# Designing a minibinder against bacterial quinol monooxygenase

The target, a bacterial quinol monooxygenase: MIGATRREFAGGAAAALLAGSVGSAASPAPAEELYGLVGELRAVPGKRAELVGYLLEGTRAMPGNLAYIVAEDLSDPDAIWITEVWRSKADHANSLSLPAVRETIARARPLIAGAGTRVETRPVGFAG

The starting binder, a 68-residue helical miniprotein: QKLSPEEKFFNSLSKENQKKFRKYFRLRKKFLEGDFNGLTEKERKFMDKLYKDMKKEYAKIQKLFIKQ

Co-folded model of the target and the binder:
Amino acid sequence: MIGATRREFAGGAAAALLAGSVGSAASPAPAEELYGLVGELRAVPGKRAELVGYLLEGTRAMPGNLAYIVAEDLSDPDAIWITEVWRSKADHANSLSLPAVRETIARARPLIAGAGTRVETRPVGFAG
Amino acid sequence: QKLSPEEKFFNSLSKENQKKFRKYFRLRKKFLEGDFNGLTEKERKFMDKLYKDMKKEYAKIQKLFIKQ
Repeated sequence: MIGATRREFAGGAAAALLAGSVGSAASPAPAEELYGLVGELRAVPGKRAELVGYLLEGTRAMPGNLAYIVAEDLSDPDAIWITEVWRSKADHANSLSLPAVRETIARARPLIAGAGTRVETRPVGFAG
Repeated sequence: QKLSPEEKFFNSLSKENQKKFRKYFRLRKKFLEGDFNGLTEKERKFMDKLYKDMKKEYAKIQKLFIKQ
């Protein structure tokens, strides 16, 4: 009998669920396992606003996503900056197979001029 | 065979720049097929630099490479 009814969740699952809702400094869920991305995506000239709409539509409710922030570059009218925070790198990788994400990519494809900067990070806090 | 304005413009670019744009659009395809995750840092820097350097040229020729 493996410890009755309680999962070996004693820290992982419950703490992860709590951390997944809001960035809490008191939540010791795998903060060292958090996975972040800051990346630049470029829209075809004149198509940035439409591309932003698709990105926001297709990325709702992704399992393991803690933040998905789409921002328009104030200096380059074609550039979009996307800041992502994930519970794990694996959750980010799995998101690429989600039907809604794949549908978004397909609809957005003619609006995307290319990629720019991409930086992987280890998020350590969220203040705000 | 009549050339489109976009084809005429592309053909007027130096051979070096024609090669750069062909590489750019091949990498764009790789990027999109890799679910935004398929490019190395060097490839991303190449695409970023070319776009910033030749944004006006890109706008004139993109229809040759991007269907929409």

The site centres on the target's strands at E40–R42 and A113–R118. One flank presents target L96, R102, I105, R109 and I112, a mix of hydrophobic and positive side chains. The other presents target loops carrying V44, P45 and the acidic D76 and D78. The binder meets this surface with helices 2, 3 and 4 and the loop after helix 2.

All structures and outcomes here are computed predictions, unverified by experiment. Each trial mutates the best design so far, and residues belong to the binder unless assigned to the target.

## The central strands and nearby loops

In the starting design, Y24 rests against target A113 and hydrogen-bonds to its backbone, while D48 forms a salt bridge with target R42 near the like-charged target E40. Does binding survive Y24F/D48S intact?

Yes, predicted binding is about the same, and the starting design stays. F24 keeps the packing without the hydrogen bond, and S48 only grazes the strands. New contacts from R44 to target A115 and M47 to target G114 may offset the losses.

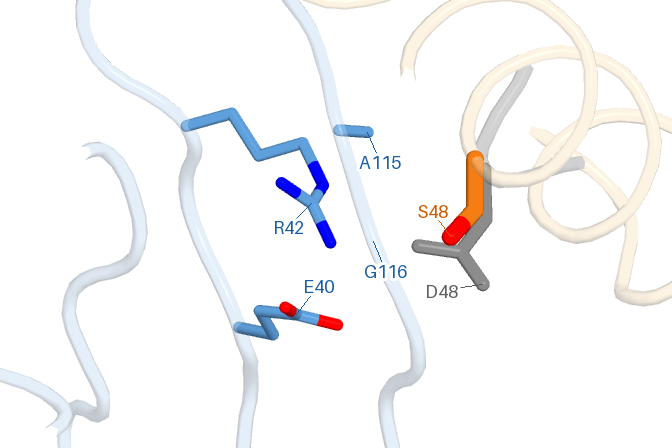
D48S beside target E40, R42, A115 and G116, with the old side chain gray, the new one orange and target residues blue. In every panel, a dashed line is a polar contact in that particular model; a bond that most other predictions lack is treated as absent in the text.

R28 hydrogen-bonds to the backbone of target R109 and I112 and touches target A113. Y51 lies against target R42, D78 and A113, hydrogen-bonding to the aspartate. True or false: the R28H/Y51M variant binds less tightly than the best design so far?

True, it is predicted to bind less tightly. The binder shifts, H28 bonds only to target I112, and M51 meets target R42, P45 and A113 without a hydrogen bond. Losing polar anchors at either position could be responsible.

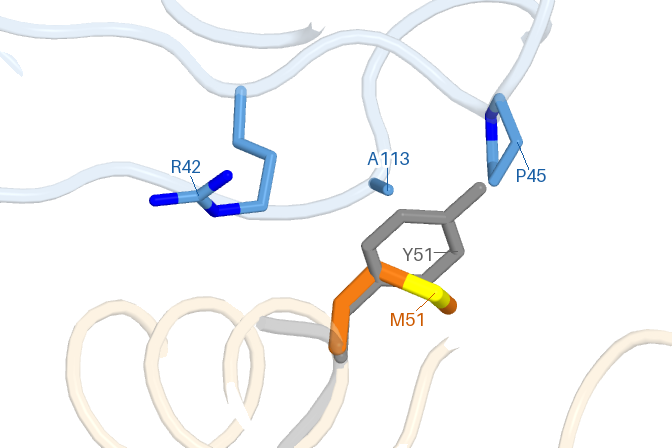
Y51M near target R42, P45 and A113, with the old binder laid onto the new pose.

N37 hydrogen-bonds to target R118, Q62 brushes target V44, and E16 and T40 make no lasting contact. What is E16K/N37D/T40S/Q62V likely to do to binding?

It is predicted to enhance it, and all four mutations carry forward. D37 forms a salt bridge with target R118, V62 settles against target P45, and Y51 gains a hydrogen bond to target D76. Both charge pairing and nonpolar packing plausibly help, though their shares cannot be separated.

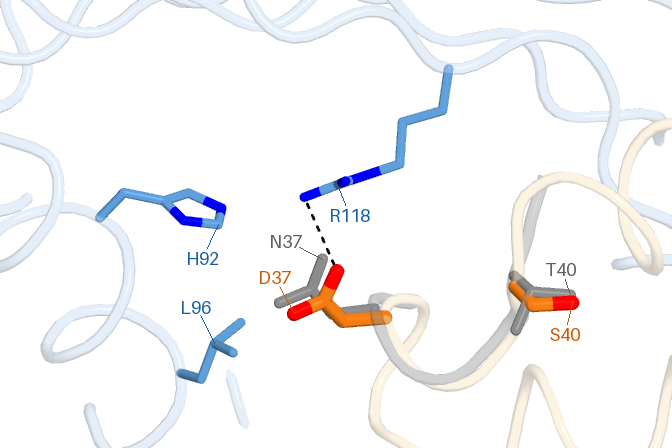
N37D/T40S with target H92, L96 and R118.

Neither A59 nor L64, on helix 4, touches the target consistently. Would ordering A59M/L64Y give you a better binder?

Yes, the prediction is a better binder, and both mutations are kept. The longer M59 reaches target P45, which may explain the gain, although Y64 could contribute while still lacking steady contact. Elsewhere, F31 picks up target I112 and Y24 loses its hydrogen bond.

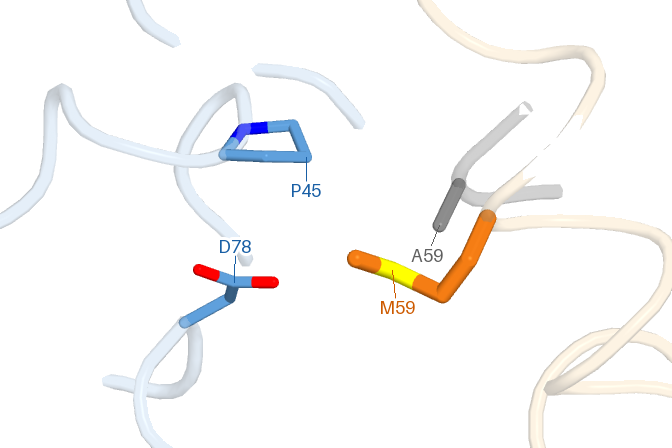
A59M with target P45 and D78.

F31 nestles against target L41, I112 and A115. Does binding survive F31W intact?

No, modelled binding weakens. W31 keeps all three partners and adds target G114, so the contacts alone do not explain the loss. The larger ring may fit less comfortably.

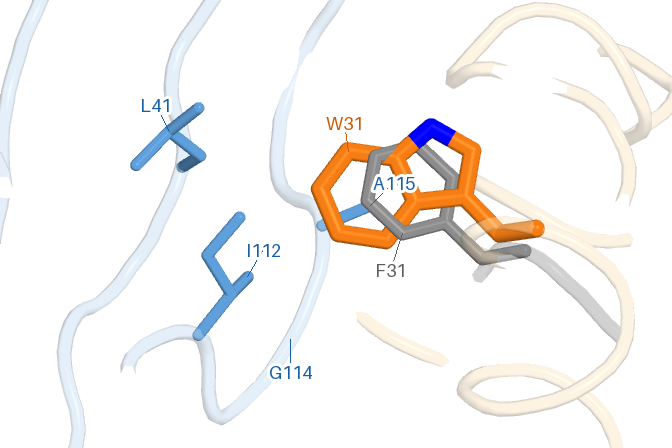
F31W among target L41, I112, G114 and A115.

Here D35 touches target I105 and pairs with target R109, while D37 pairs with target R118. M47 covers target G114, and D48 bridges to target R42 near target E40. True or false: the D35E/D37A/M47V/D48E variant binds less tightly?

True, predicted binding is far weaker, with no reliable placement of the binder. Alanine cannot keep the salt bridge at 37, and the other mutations alter side-chain reach, but none can be singled out.

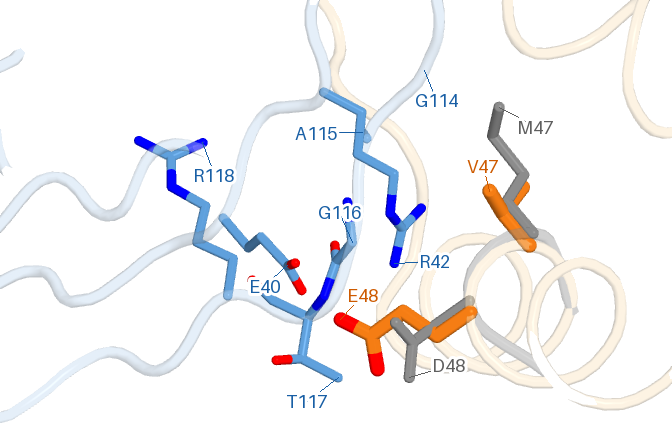
D48E/M47V near target E40, R42 and G114–R118, with the variant laid onto the earlier design's pose.

Y51 leans on target R42 and hydrogen-bonds to target D76, while M59 touches target P45. What is Y51F/M59A likely to do to binding?

It is expected to diminish it greatly. In a shifted pose, F51 contacts target R42, P45 and A113 but has no hydroxyl to offer, and neither A59 nor V62 holds target P45. Both losses probably matter.

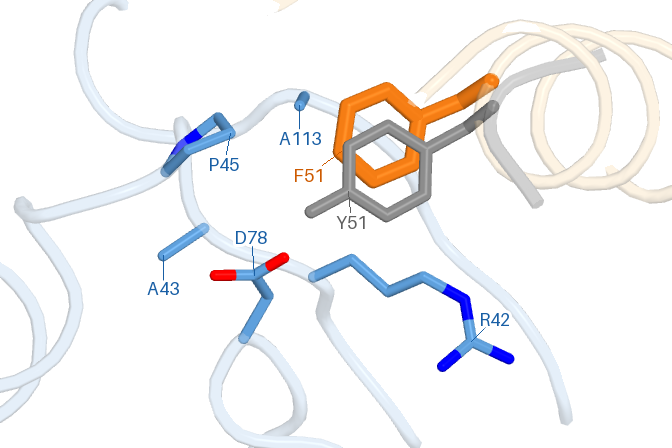
Y51F near target R42, P45, D78 and A113, with the old binder laid onto the new pose.

F31 contacts target L41, I112 and A115, and D37 pairs with target R118. K52 sits near the like-charged target R42, while Y58 skims target A113. Would ordering F31V/D37W/K52H/Y58R give you a better binder?

No, the prediction is a far worse binder whose position is uncertain. Shrinking a central hydrophobic residue while removing a salt bridge is one plausible cause.

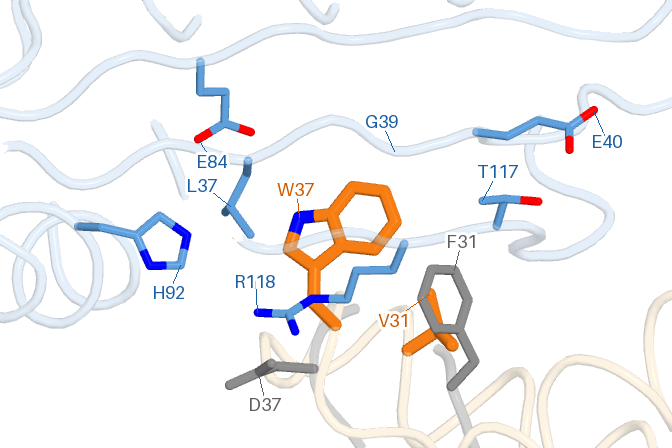
D37W/F31V with target residues including E40, H92, T117 and R118.

## The hydrophobic patches on either flank

Q68, at the binder's C-terminus, makes only glancing contact with target K47. Does binding survive Q68F intact?

No, it is predicted to weaken. F68 gains packing against target V44 and P110, so the contacts leave this result unexplained. Extra hydrophobic contact does not guarantee a gain.

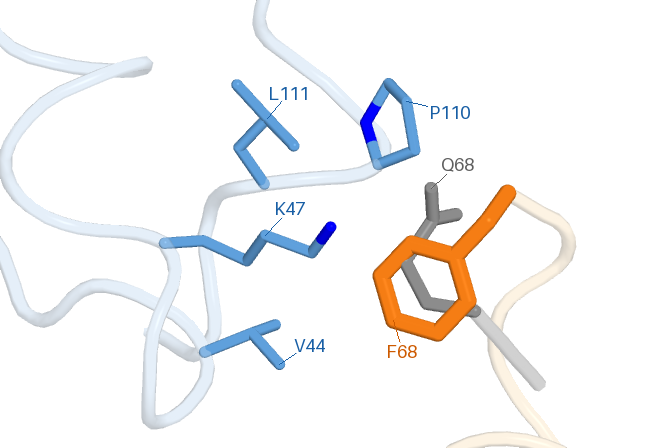
Q68F with target V44, K47, P110 and L111.

F36 sits against target I105 and I112, and I66 against target V44 and A113. True or false: the F36I/I66M variant binds less tightly?

True, computed binding is much weaker. The binder moves, and I36 instead meets target A19, S21, V22 and L96, with a backbone hydrogen bond to target G20. M66 retains only target V44. The smaller, branched isoleucine may fill the ring's space poorly, though M66 could share the blame.

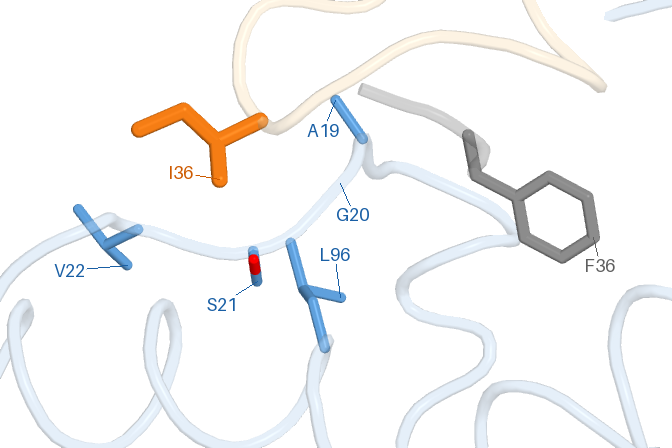
F36I near target A19–V22 and L96, with the old binder laid onto the new pose.

Together, F31 and F36 cover target L41, I105, I112 and A115. K63 brushes target P45, and I66 meets target V44 and A113. What is F31Y/F36I/K63A/I66M likely to do to binding?

It is predicted to diminish it sharply, leaving no trustworthy pose. F36I/I66M already fares very poorly, so this says little about the added mutations.

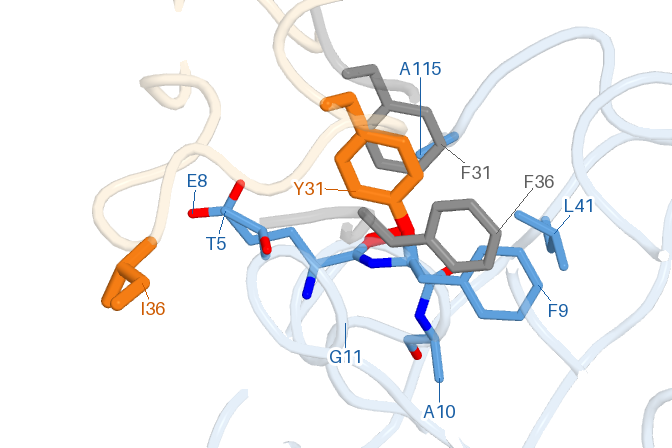
F31Y/F36I with target residues including E8, F9, L41 and A115.

R28 hydrogen-bonds to the backbone of target I112 and touches target A113. L32 contacts target R109 and I112, with a backbone hydrogen bond to the former. F36 covers target I105 and I112, and D48 pairs with target R42. Would ordering R28Y/L32I/F36Q/D48Y give you a better binder?

No, expect a far worse one, with no dependable pose. Putting polar glutamine on a hydrophobic patch while replacing two charged anchors probably removes too much at once.

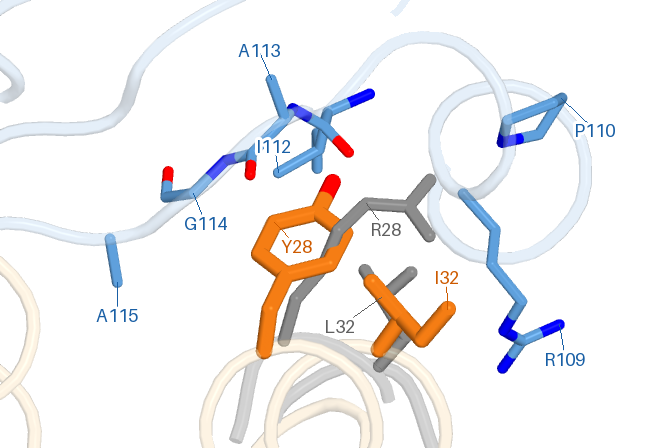
R28Y/L32I near target R109, P110 and I112–A115, with the variant laid onto the earlier design's pose.

F9, on helix 1, has no stable target contact, while I66 touches target V44 and A113. Does binding survive F9H/I66V intact?

Yes, and predicted binding improves, so both mutations carry forward. V66 keeps the same partners and H9 gains none, so the contacts do not reveal why. A neater fit for valine and an indirect effect of histidine are both possible.

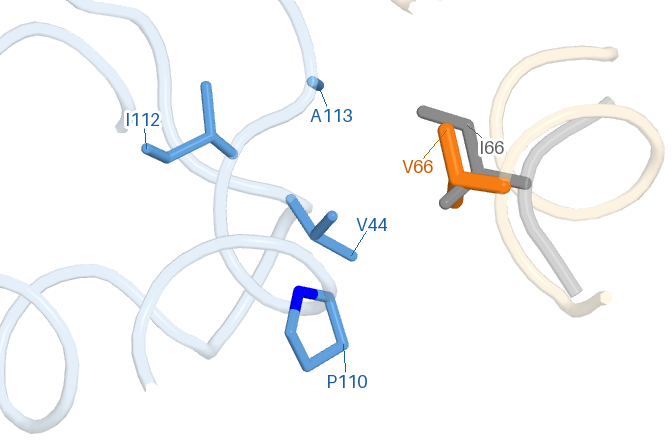
I66V with target V44, P110, I112 and A113.

## The charged rim and its neighbours

D37 touches target L96 and forms its salt bridge with target R118, while V62 rests on target P45. True or false: the D37Q/V62F variant binds less tightly?

True, it is modelled to bind far less tightly. Q37 keeps target L96 but loses the salt bridge. F62 spans target V44 and P45, while V66 loses target V44. The missing charge, crowding by the ring, or both may be responsible.

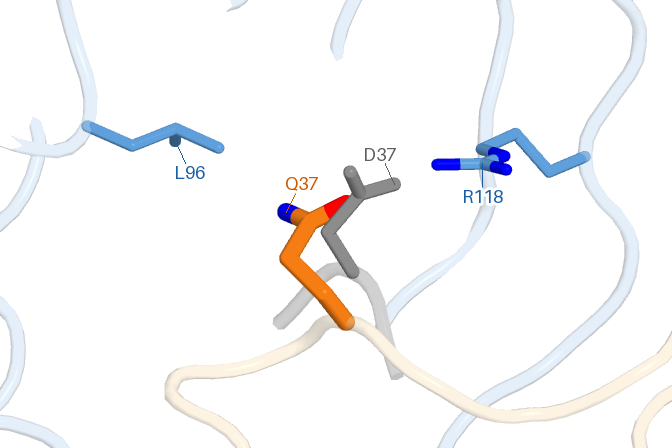
D37Q with target L96 and R118.

L32 lies against target R109 and I112, with a backbone hydrogen bond to the arginine. Y51 contacts target R42 and hydrogen-bonds to target D76. What is L32M/Y51F likely to do to binding?

It is expected to diminish it severely. The pose shifts and both hydrogen bonds disappear, although M32 keeps its packing partners and F51 meets target R42, P45, D78 and A113. Replacing Y51 again accompanies a shift and a loss, suggesting that its hydroxyl helps position the binder.

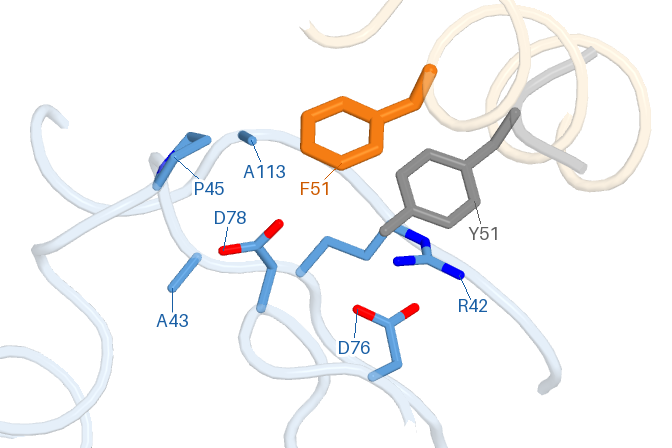
Y51F with target R42, P45, D76, D78 and A113.

D35 now forms a salt bridge with target R102 and touches target I105. Would ordering D35V give you a better binder?

Yes, it is predicted to be better, and V35 is kept. Valine packs against target L96 and R102, while L32 gains target I105 but loses its backbone hydrogen bond. Nonpolar packing seems worth more here than the salt bridge, perhaps because aspartate is costly to strip of water.

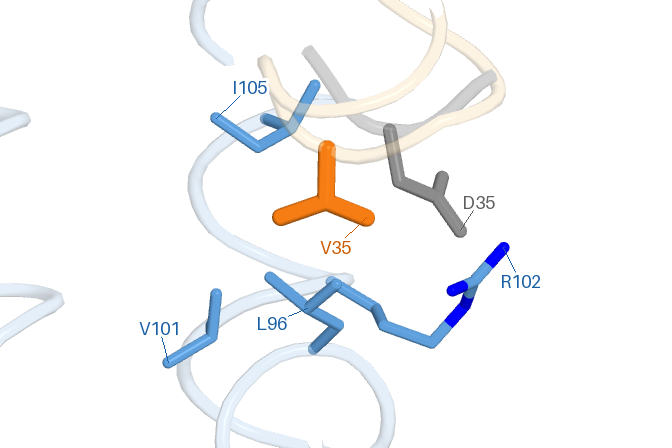
D35V with target L96, V101, R102 and I105.

V35 contacts target L96 and R102. R44 hydrogen-bonds to the backbone of target G116 and lies against target R118 despite their like charges. M47 covers target G114, and K55 pairs with target D76. Does binding survive V35L/R44Y/M47R/K55R intact?

No, predicted binding weakens drastically, and no convincing pose emerges. A bulky ring and a relocated charge may fit poorly against the strand, but the cause is unresolved.

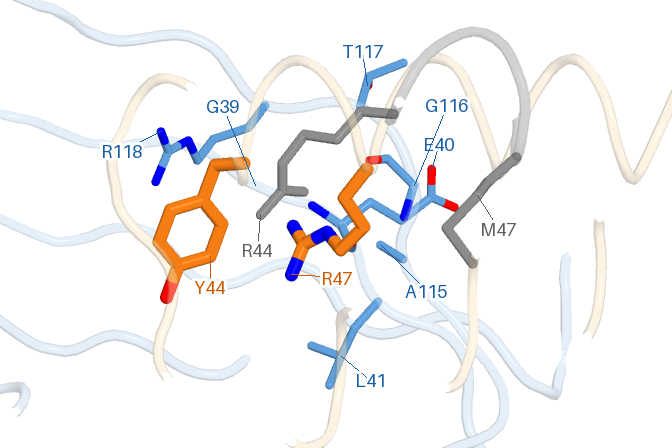
R44Y/M47R near target G39–L41 and A115–R118, with the variant laid onto the earlier design's pose.

R28 hydrogen-bonds to the backbone of target R109 and I112, and G34 grazes target L96. F36 contacts target L41, L55, I105 and I112, while K52 sits near target R42. True or false: the R28A/G34Y/F36R/K52D variant binds less tightly?

True, computed binding is far weaker, and the binder cannot be placed reliably. Losing R28's hydrogen bonds and putting a charge on the hydrophobic patch probably outweigh any attraction between D52 and target R42.

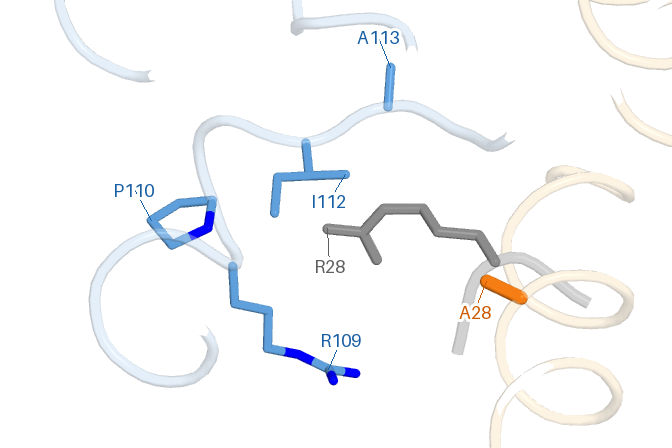
R28A near target R109, P110, I112 and A113, with the variant laid onto the earlier design's pose.

## The whole interface

The best design overall carries F9H/E16K/D35V/N37D/T40S/A59M/Q62V/L64Y/I66V. It is predicted to bind far better than the start, with a confidently modelled interface.

Its sequence: QKLSPEEKHFNSLSKKNQKKFRKYFRLRKKFLEGVFDGLSEKERKFMDKLYKDMKKEYMKIVKYFVKQ

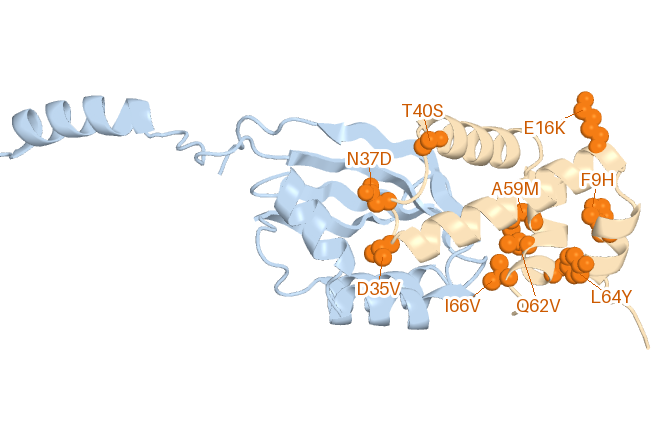
The final complex, with the target pale blue, the binder pale orange and side chains that differ from the start as orange spheres.

The predictions favor a hydrophobic centre, with F31, L32 and F36 covering target L41, L55, I105 and I112. Single mutations give the clearest preferences: phenylalanine over tryptophan at 31, and valine over aspartate at 35. On the other flank, they favor the aliphatic M59, V62 and V66 against target V44, P45 and P110, though each arrives alongside other mutations.

Around this packing, the favored polar anchors are R28 and R44 on the target's backbone, D37 opposite target R118, and Y51 and K55 facing target D76. Their support also comes from combined mutations. The Y24 hydroxyl and D48 salt bridge appear dispensable, at least together in the starting design.

The predictions argue against phenylalanine at 68, and against combinations that replace F36 or R28, remove the Y51 hydroxyl or neutralize D37. They favor side chains that fit their patch over those that simply add contacts.